# Reading a nanobody interface with an archaeal deaminase

An arginine stands out on one helix of our target, an archaeal CMP/dCMP-type deaminase domain-containing protein. The starting nanobody's CDR1 loop gathers around it, while CDR2 lies along the same helix and CDR3 meets a neighbouring strand.

Target sequence: MMAARRPSMDEYFLELARVVGLRSTCLRRKFGAVIVKDGVVLSSGYNGAARKVKDCLEVGLCLKDAVGAPHGEGYDVCPAVHAEANAIVNAARSGVSILGGTMYLYGQDAQGRVVEGKPCTFCRRLLINSGIEKIVFKREDGSLGYYDVKEWVRDESLDHQRKIQQYTGKG

Starting nanobody: QVQLVESGGGLVQAGGSLRLSCAASGFTGEIDVMAWYRQAPGKEREWVAAISSYNDDTKYADSVKGRFTISRDNAKNTVYLQMNSLKPEDTAVYYCYVLSFISYWGQGTQVTVSA

Predicted structure:
């Protein structure tokens, strides 16, 4: 027996992010992102090669797999742009402000199973500067997770200070 | 130039049916989602139904599930909402919606369901 219930707005926007991500050309993982404010989607993006650059589907090979890069590494050998960055850039291309928005981020593997996408260091910095305030994502167990971007500002500062100490011998 | 042209709204008695249409034109990029939203006077806009342009997967708000059917004509970039077993609480302005990198909205078409 199944009980019918209304999807929350977060569940709805995550579903939109999933659908956007289905167009991803990455052979490893598909990510989709939508940016929302006041109940309205402002922009969207998925991970893939920069516009008009030949993608992994067209080549038939993932270079990161070929060189043995672990997930979340080898960004400099792969032409793909992350879903978060593309959503921000698509807003910029269209003249749409995303200040104060919430990003919904959905990741899935080649078998369609949820992959919990934590934005990489570079995307975190873009999100801070973009004025996005919150990230909502789907966990592998199907529950919703949240990041508060203000926490990343603090974390970035602490990480910077720690690296200075490590390089100056105070670690 | 992007245009969303809605049609099919009107006055109908409870238990009746209406079919809304929305023709989308002027899109130079991919369309990812087509959907319908509605807004009753004094209430917030709520989504009603959505269809993925990628694989035609559909989703419905619980309040309309089993009564409304969303569909599309891929060749014409047209999305439809078949509304059956209409109730007075379905009275609202219905908005066509398209997601193509950003959101696009139609002007809305009035649906009025009389008791």
């Amino acid at each position: 027996m199944m009980a019918a219930r209304r999807p929350s707005m977060d569940e709805y926007f995550l579903e939109l992010a999933r659908v956007v991500g289905l167009r991803s050309t990455c052979l490893r993982r598909k990510f989709g992102a939508v940016i929302v404010k006041d109940g309205v989607v402002l922009s969207s993006g998925y991970n893939g090669a920069a516009r008009k650059v030949k993608d992994c589907l067209e080549v038939g090979l993932c270079l990161k797999d070929a060189v043995g890069a672990p997930h979340g590494e080898g960004y400099d050998v792969c032409p793909a742009v992350h879903a978060e960055a593309n959503a921000i850039v698509n807003a910029a291309r269209s003249g749409v402000s995303i200040l104060g928005g919430t990003m919904y981020l959905y990741g899935q593997d080649a078998q369609g199973r949820v992959v919990e996408g934590k934005p990489c260091t570079f995307c975190r910095r873009l999100l801070i500067n973009s004025g996005i305030e919150k990230i909502v994502f789907k966990r592998e167990d199907g529950s919703l997770g949240y990041y508060d971007v203000k926490e990343w500002v603090r974390d970035e500062s602490l990480d910077h200070q720690r690296k200075i100490q490590q390089y100056t011998g105070k670690g | 130039q992007v245009q969303l042209v809605e049609s099919g709204g009107g006055l109908v008695q409870a238990g009746g049916s209406l079919r809304l249409s929305c023709a989308a034109s002027g899109f130079t990029g991919e369309i990812d989602v087509m959907a319908w939203y509605r807004q009753a006077p004094g209430k917030e806009r709520e989504w009603v139904a959505a269809i993925s342009s990628y694989n035609d997967d559909t989703k419905y708000a619980d309040s309309v599930k089993g009564r409304f059917t969303i569909s599309r004509d891929n060749a014409k970039n047209t999305v439809y909402l078949q509304m059956n077993s209409l109730k007075p609480e379905d009275t609202a302005v219905y908005y066509c919606y398209v997601l193509s990198f950003i959101s696009y909205w139609g002007q809305g078409t009035q649906v009025t369901v009389s008791a």

All structures and binding effects here are predictions from modelled interfaces, not measurements. Numbering runs sequentially along each chain, without an antibody scheme, and the target's arginine is Arg23. Every substitution is made in the nanobody, and each variant is compared with the template, the best design so far.

## Y54P

Q: What happens when proline replaces Tyr54 in CDR2?

A: Y54P is predicted to destabilize the complex. Tyr54 rests against target Leu22 and Arg23, whereas the variant cannot be placed reliably. Proline may give up those contacts, or its constrained backbone may distort the loop.

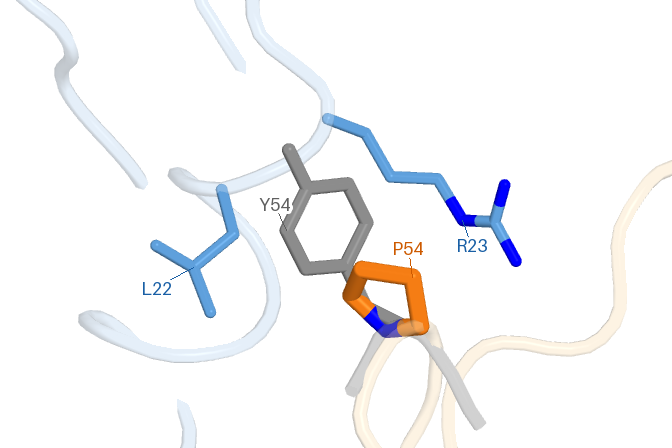
Y54P is shown with the old side chain in gray, the new one in orange, and target Leu22 and Arg23 in blue. Here and below, any dashes link polar atoms that lie close in one sampled model; the text goes by what most predictions agree on, which may be fewer bonds.

## D32G

Q: Can CDR1 do without the side chain of Asp32?

A: Predicted affinity falls with D32G. The aspartate touches target Val20 and forms a salt bridge with Arg23. The variant's pose is uncertain, but glycine has neither the charge nor the bulk to replace those interactions.

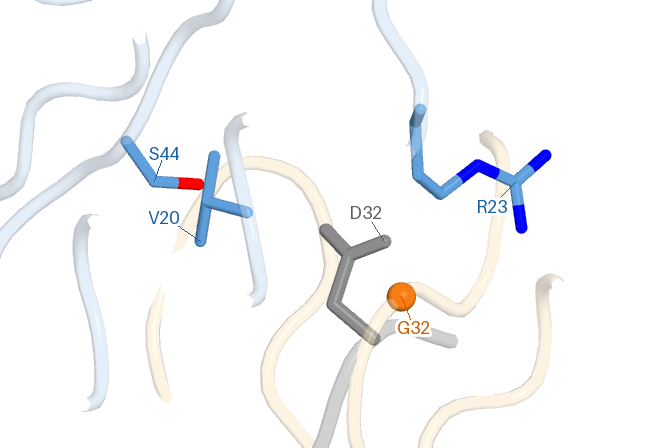
D32G is shown with target Val20, Arg23 and Ser44.

## D32N and F101K

Q: What if Asp32 becomes an amide and CDR3's Phe101 a lysine?

A: With D32N and F101K, the modelled interface deteriorates. In the template, Asp32 pairs with target Arg23, while Phe101 lies against target Asn90 and hydrogen-bonds to Ser44 through its backbone. No dependable pose emerges. Removing a negative charge and adding a positive one may suit this arginine-bearing site poorly, though the effects cannot be separated.

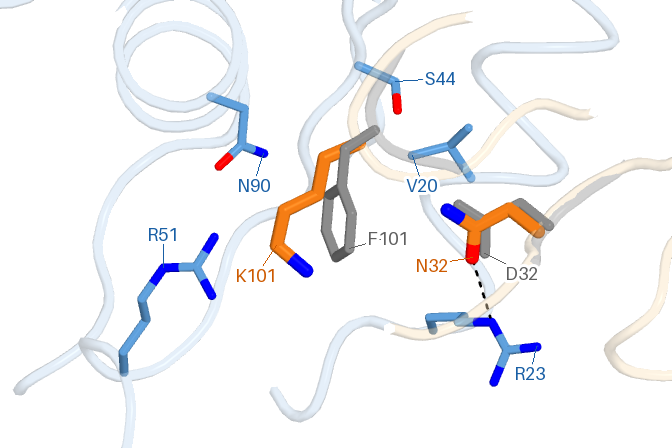
D32N and F101K appear with target Val20, Arg23, Ser44, Arg51 and Asn90.

## I31Y

Q: How does an aromatic ring fare in place of CDR1's Ile31?

A: I31Y lowers predicted affinity. Ile31 hydrogen-bonds to target Arg23 through its backbone, which tyrosine could also do in principle. With the variant's placement unresolved, the contacts do not explain the result.

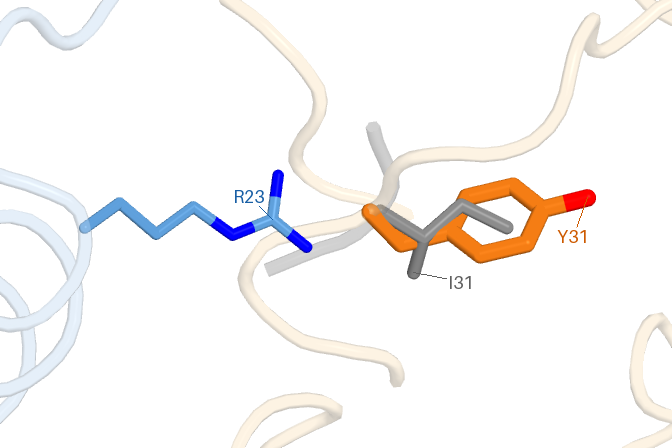
I31Y is drawn beside target Arg23.

## E30D

Q: Does the length of the acid at CDR1 position 30 matter?

A: Predicted affinity is about the same with E30D. Glu30 forms a salt bridge with target Arg23 and a hydrogen bond with Tyr46, while the shorter Asp30 simply leans on Arg23. Those polar links apparently add little here. The template keeps glutamate.

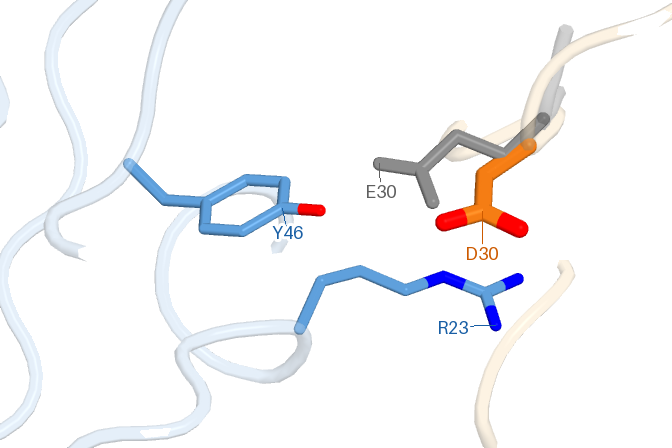
E30D is shown with target Arg23 and Tyr46.

## I31G and S103G

Q: What follows from placing glycine in both CDR1 and CDR3?

A: Together, I31G and S103G are predicted to destabilize the complex. The template's Ile31 backbone bonds to target Arg23, and its Ser103 to the backbone of target Val41. The variant has no trustworthy pose. Losing serine's hydroxyl or loosening either loop could be responsible.

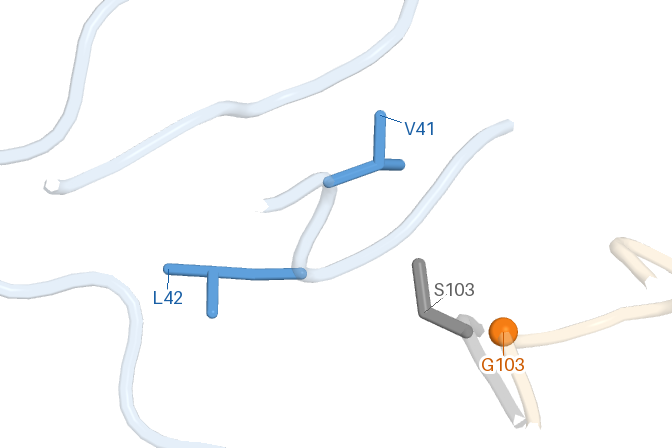
S103G is overlaid on the template's pose beside target Val41 and Leu42.

## D57K

Q: Suppose we reverse the charge of Asp57 in CDR2?

A: The modelled interface deteriorates with D57K. Asp57 forms a salt bridge with target Arg18. Where the lysine would settle is unclear, but it plausibly turns that attraction into repulsion.

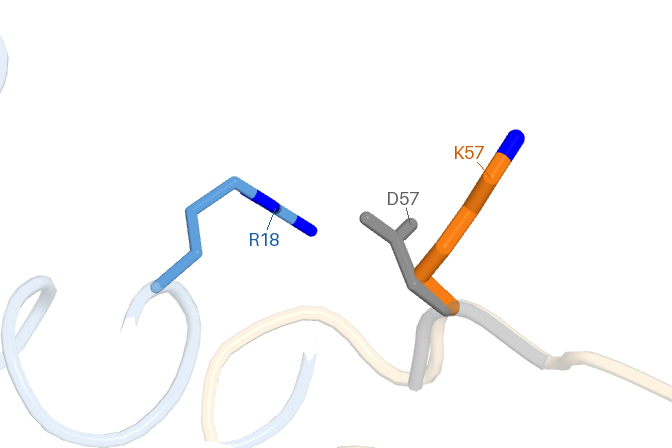
D57K is laid onto the template's pose next to target Arg18.

## D32S and I102A

Q: What do we expect from serine at position 32 together with alanine in place of CDR3's Ile102?

A: D32S and I102A are predicted to destabilize the complex. In the template, Asp32 touches target Val20 and pairs with Arg23, while Ile102 nestles among target Leu42, Ser43, Ser94 and Val96. The variant's position is in doubt. Serine cannot form the salt bridge, and alanine would cover less of that partly hydrophobic patch, so either substitution could account for the loss.

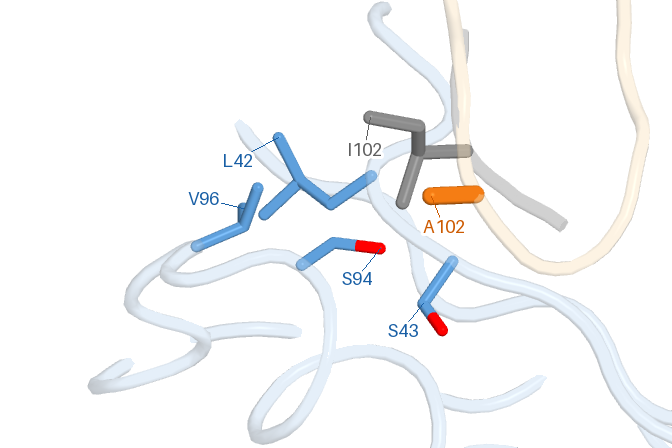
I102A is shown with target Leu42, Ser43, Ser94 and Val96.

## S103D

Q: Can aspartate take over from Ser103 in CDR3?

A: Predicted affinity falls with S103D. Serine hydrogen-bonds to the backbone of target Val41, and the variant's contacts cannot be read reliably. A hydroxyl can donate a hydrogen bond and a carboxylate cannot, which may matter along a strand edge.

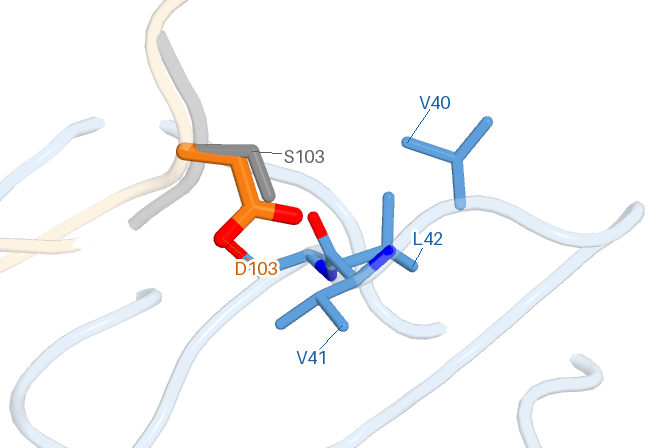
S103D is superimposed on the template's pose beside target Val40, Val41 and Leu42.

## N55D

Q: And can aspartate take over from Asn55 in CDR2?

A: Predicted affinity rises with N55D. Asn55 only grazes target Leu22, whereas Asp55 forms a salt bridge with target Arg18. The two side chains are nearly the same shape, so the gain probably comes from the charge, which offers Arg18 a second acidic partner alongside the nanobody's Asp57.

Elsewhere, the nanobody's Glu30 loses its hydrogen bond to target Tyr46, and its Leu99 no longer meets target Ser44, but the new pairing seems to outweigh both losses. The template now carries N55D.

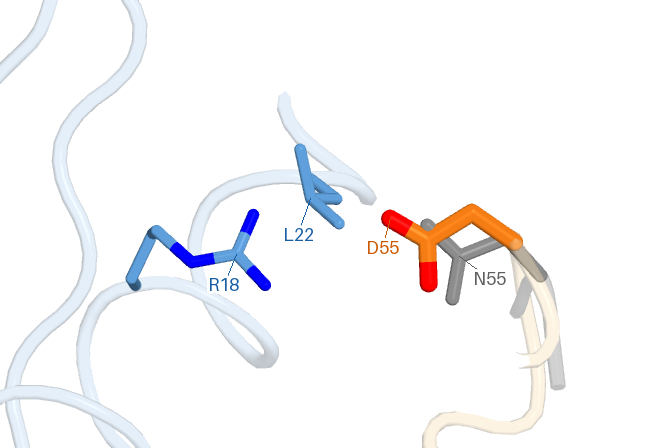
N55D appears with target Arg18 and Leu22.

## F101G

Q: What happens if we remove the side chain of Phe101 altogether?

A: F101G is predicted to destabilize the complex. Glycine keeps the backbone-to-backbone hydrogen bond with target Ser44, but loses a second bond to that residue and the contact with target Asn90. Meanwhile the nanobody's Leu99 shifts from target Val41 to Ser44, and its Glu30 gains a salt bridge with target Arg23. A side chain at position 101 may both supply packing and steady the backbone against the strand.

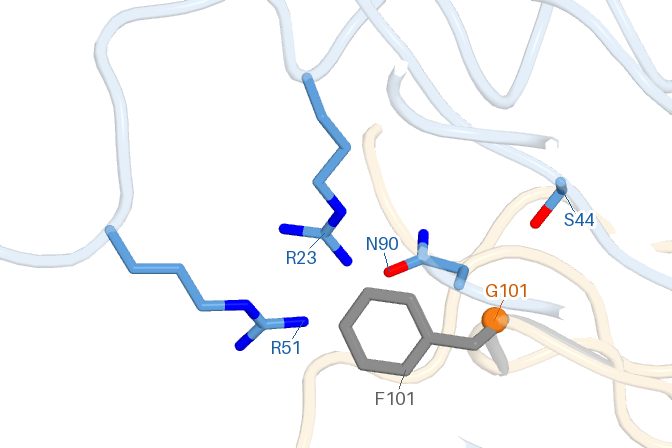
F101G is drawn with target Arg23, Ser44, Arg51 and Asn90.

## L99T

Q: How does threonine fare in place of CDR3's Leu99?

A: Predicted affinity falls steeply with L99T. In the template, Leu99 lies against target Val41, a meeting of two hydrophobic side chains. The variant cannot be positioned with any certainty. Threonine is shorter and carries a hydroxyl, so it may leave a gap while bringing a polar group to a nonpolar surface.

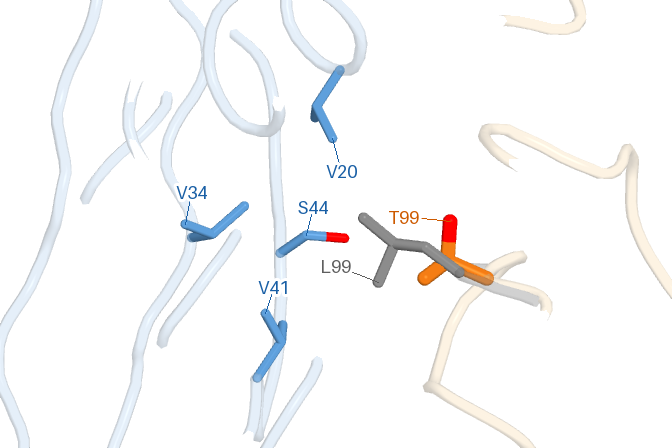
L99T is overlaid on the template's pose with target Val20, Val34, Val41 and Ser44.

## V33L

Q: What does one extra carbon do at Val33 in CDR1?

A: With V33L, the modelled interface deteriorates sharply. Val33 sits against Leu16 and Val19 on the target helix, and the variant yields no reliable arrangement to compare. Since leucine is also hydrophobic, shape is the likelier cause. There may be room for compact valine but not for a longer side chain that branches farther out.

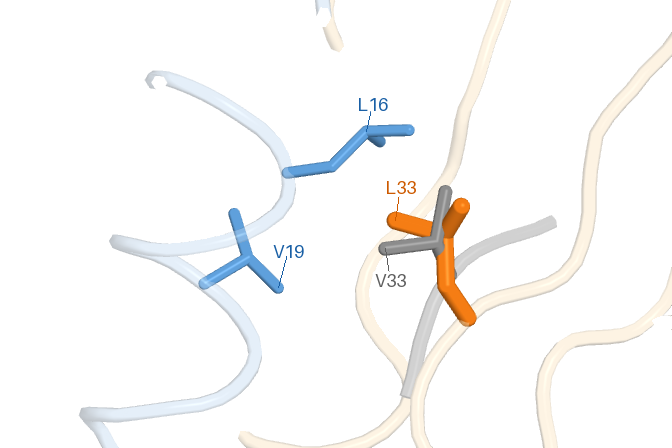
V33L is shown beside target Leu16 and Val19.

## E30D and Y54V

Q: Suppose we shorten the acid at position 30 and also exchange Tyr54 for valine?

A: The modelled interface improves with E30D and Y54V. Asp30 rests on target Arg23, as Glu30 does in the template, and Val54 touches the same target residues as tyrosine: Val19, Leu22 and Arg23. The nanobody's Leu99 moves from target Val41 to Ser44, and its framework residue Tyr37 stops packing against target Tyr12.

E30D alone makes little difference in the starting design, which hints that valine contributes, perhaps by fitting the helix compactly without proline's backbone constraint. Y54V is not tested alone, however, and the contacts do not settle the cause. Both substitutions join N55D in the template.

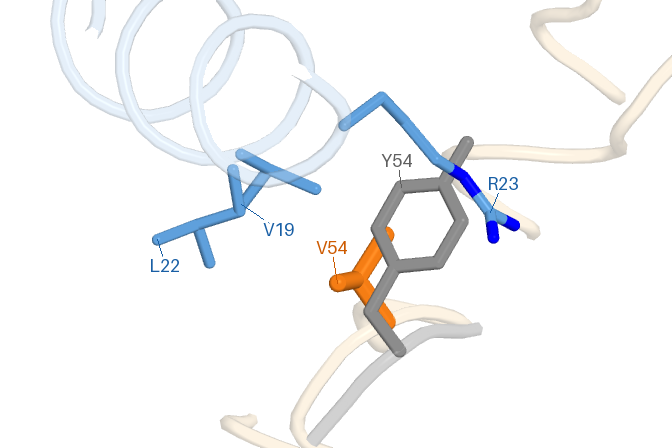
Y54V appears with target Val19, Leu22 and Arg23.

## V33S and S103T

Q: What if Val33 becomes serine while Ser103 becomes threonine?

A: V33S and S103T are predicted to destabilize the complex severely. The template's Val33 covers target Leu16 and Val19, and its Ser103 bonds to the backbone of target Val41. How the variant would sit is unresolved. Serine seems a poor partner for the hydrophobic helix face, but threonine's added methyl group could also crowd the strand, so neither can be singled out.

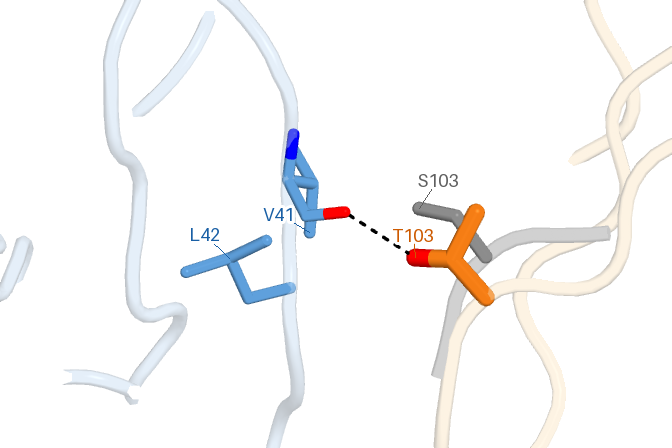
S103T is drawn next to target Val41 and Leu42.

## D55Y and F101Q

Q: How does the complex respond to tyrosine at position 55 and glutamine at position 101?

A: Predicted affinity falls a long way with D55Y and F101Q. In the template, Asp55 pairs with target Arg18 and touches Leu22, while Phe101 bonds to target Ser44 and rests on Asn90. No dependable contacts emerge for the variant. Tyrosine gives up the charge needed for the salt bridge, and flexible, polar glutamine may pack less well than the ring. Both could contribute.

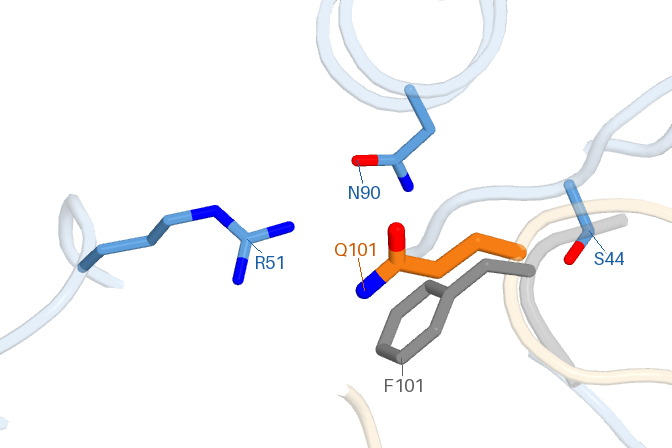
F101Q is shown with target Ser44, Arg51 and Asn90.

## F101V

Q: What happens when valine replaces Phe101?

A: F101V is predicted to stabilize the complex. Valine keeps both hydrogen bonds from its backbone to target Ser44, as well as the contact with target Asn90. Nearby, the nanobody's Leu99 returns from target Ser44 to Val41, and its Ile102 loses contact with target Ser43.

The ring is therefore dispensable in the model, although the glycine variant suggests that some side chain is needed. Valine branches close to the backbone and favors extended conformations, which may suit pairing with a strand, but the contacts alone do not explain the gain. F101V is kept.

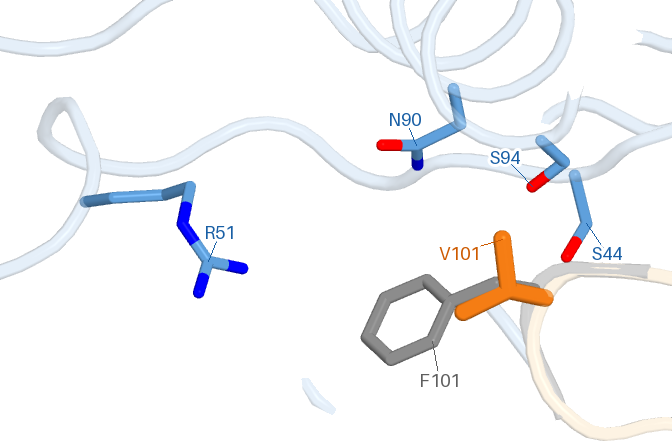
F101V appears with target Ser44, Arg51, Asn90 and Ser94.

## What this target wants from a binder

The best design overall carries E30D, Y54V, N55D and F101V. Its predicted affinity is far higher than that of the starting nanobody, and its interface is modelled with confidence.

Final nanobody: QVQLVESGGGLVQAGGSLRLSCAASGFTGDIDVMAWYRQAPGKEREWVAAISSVDDDTKYADSVKGRFTISRDNAKNTVYLQMNSLKPEDTAVYYCYVLSVISYWGQGTQVTVSA

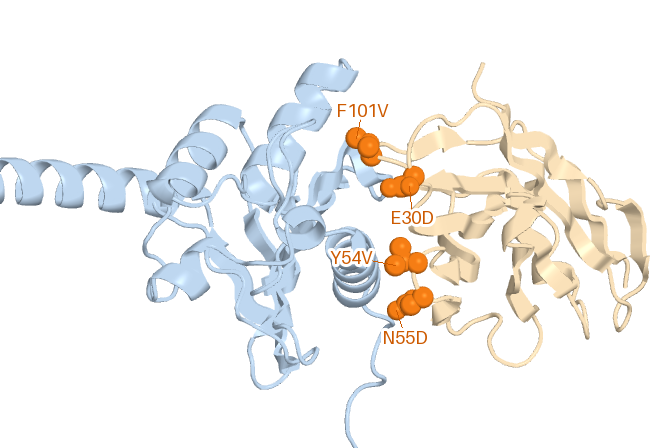
The whole final complex is shown with the target in pale blue, the nanobody in pale orange, and the side chains from E30D, Y54V, N55D and F101V as orange spheres.

The predictions favor acids facing the two arginines of the target helix. The nanobody's Asp30 and Asp32 pair with target Arg23, and its Asp55 and Asp57 with target Arg18, even though Asp57 also lies near the like charge of target Glu15. Position 30 accepts either acid, whereas every variant that removes the acid at 32, 55 or 57 fares worse, sometimes alongside a second substitution.

Around these charges, the predictions favor hydrophobic side chains of fitting size: Val33 against target Leu16 and Val19, Val54 against target Val19 and Leu22, and Leu99 against target Val41. Along the target strand, they favor valine at 101, with its backbone bonded to target Ser44, and serine at 103, bonded to target Val41. Isoleucine remains the best-supported choice at 31 and 102.

The models argue against glycine at the contact positions where it is tried, proline at 54, tyrosine at 31, an acid at 103 and a positive charge facing target Arg18. Among single substitutions, the largest predicted losses come from lengthening Val33 and from making Leu99 shorter and polar, so these two hydrophobic contacts deserve particular care.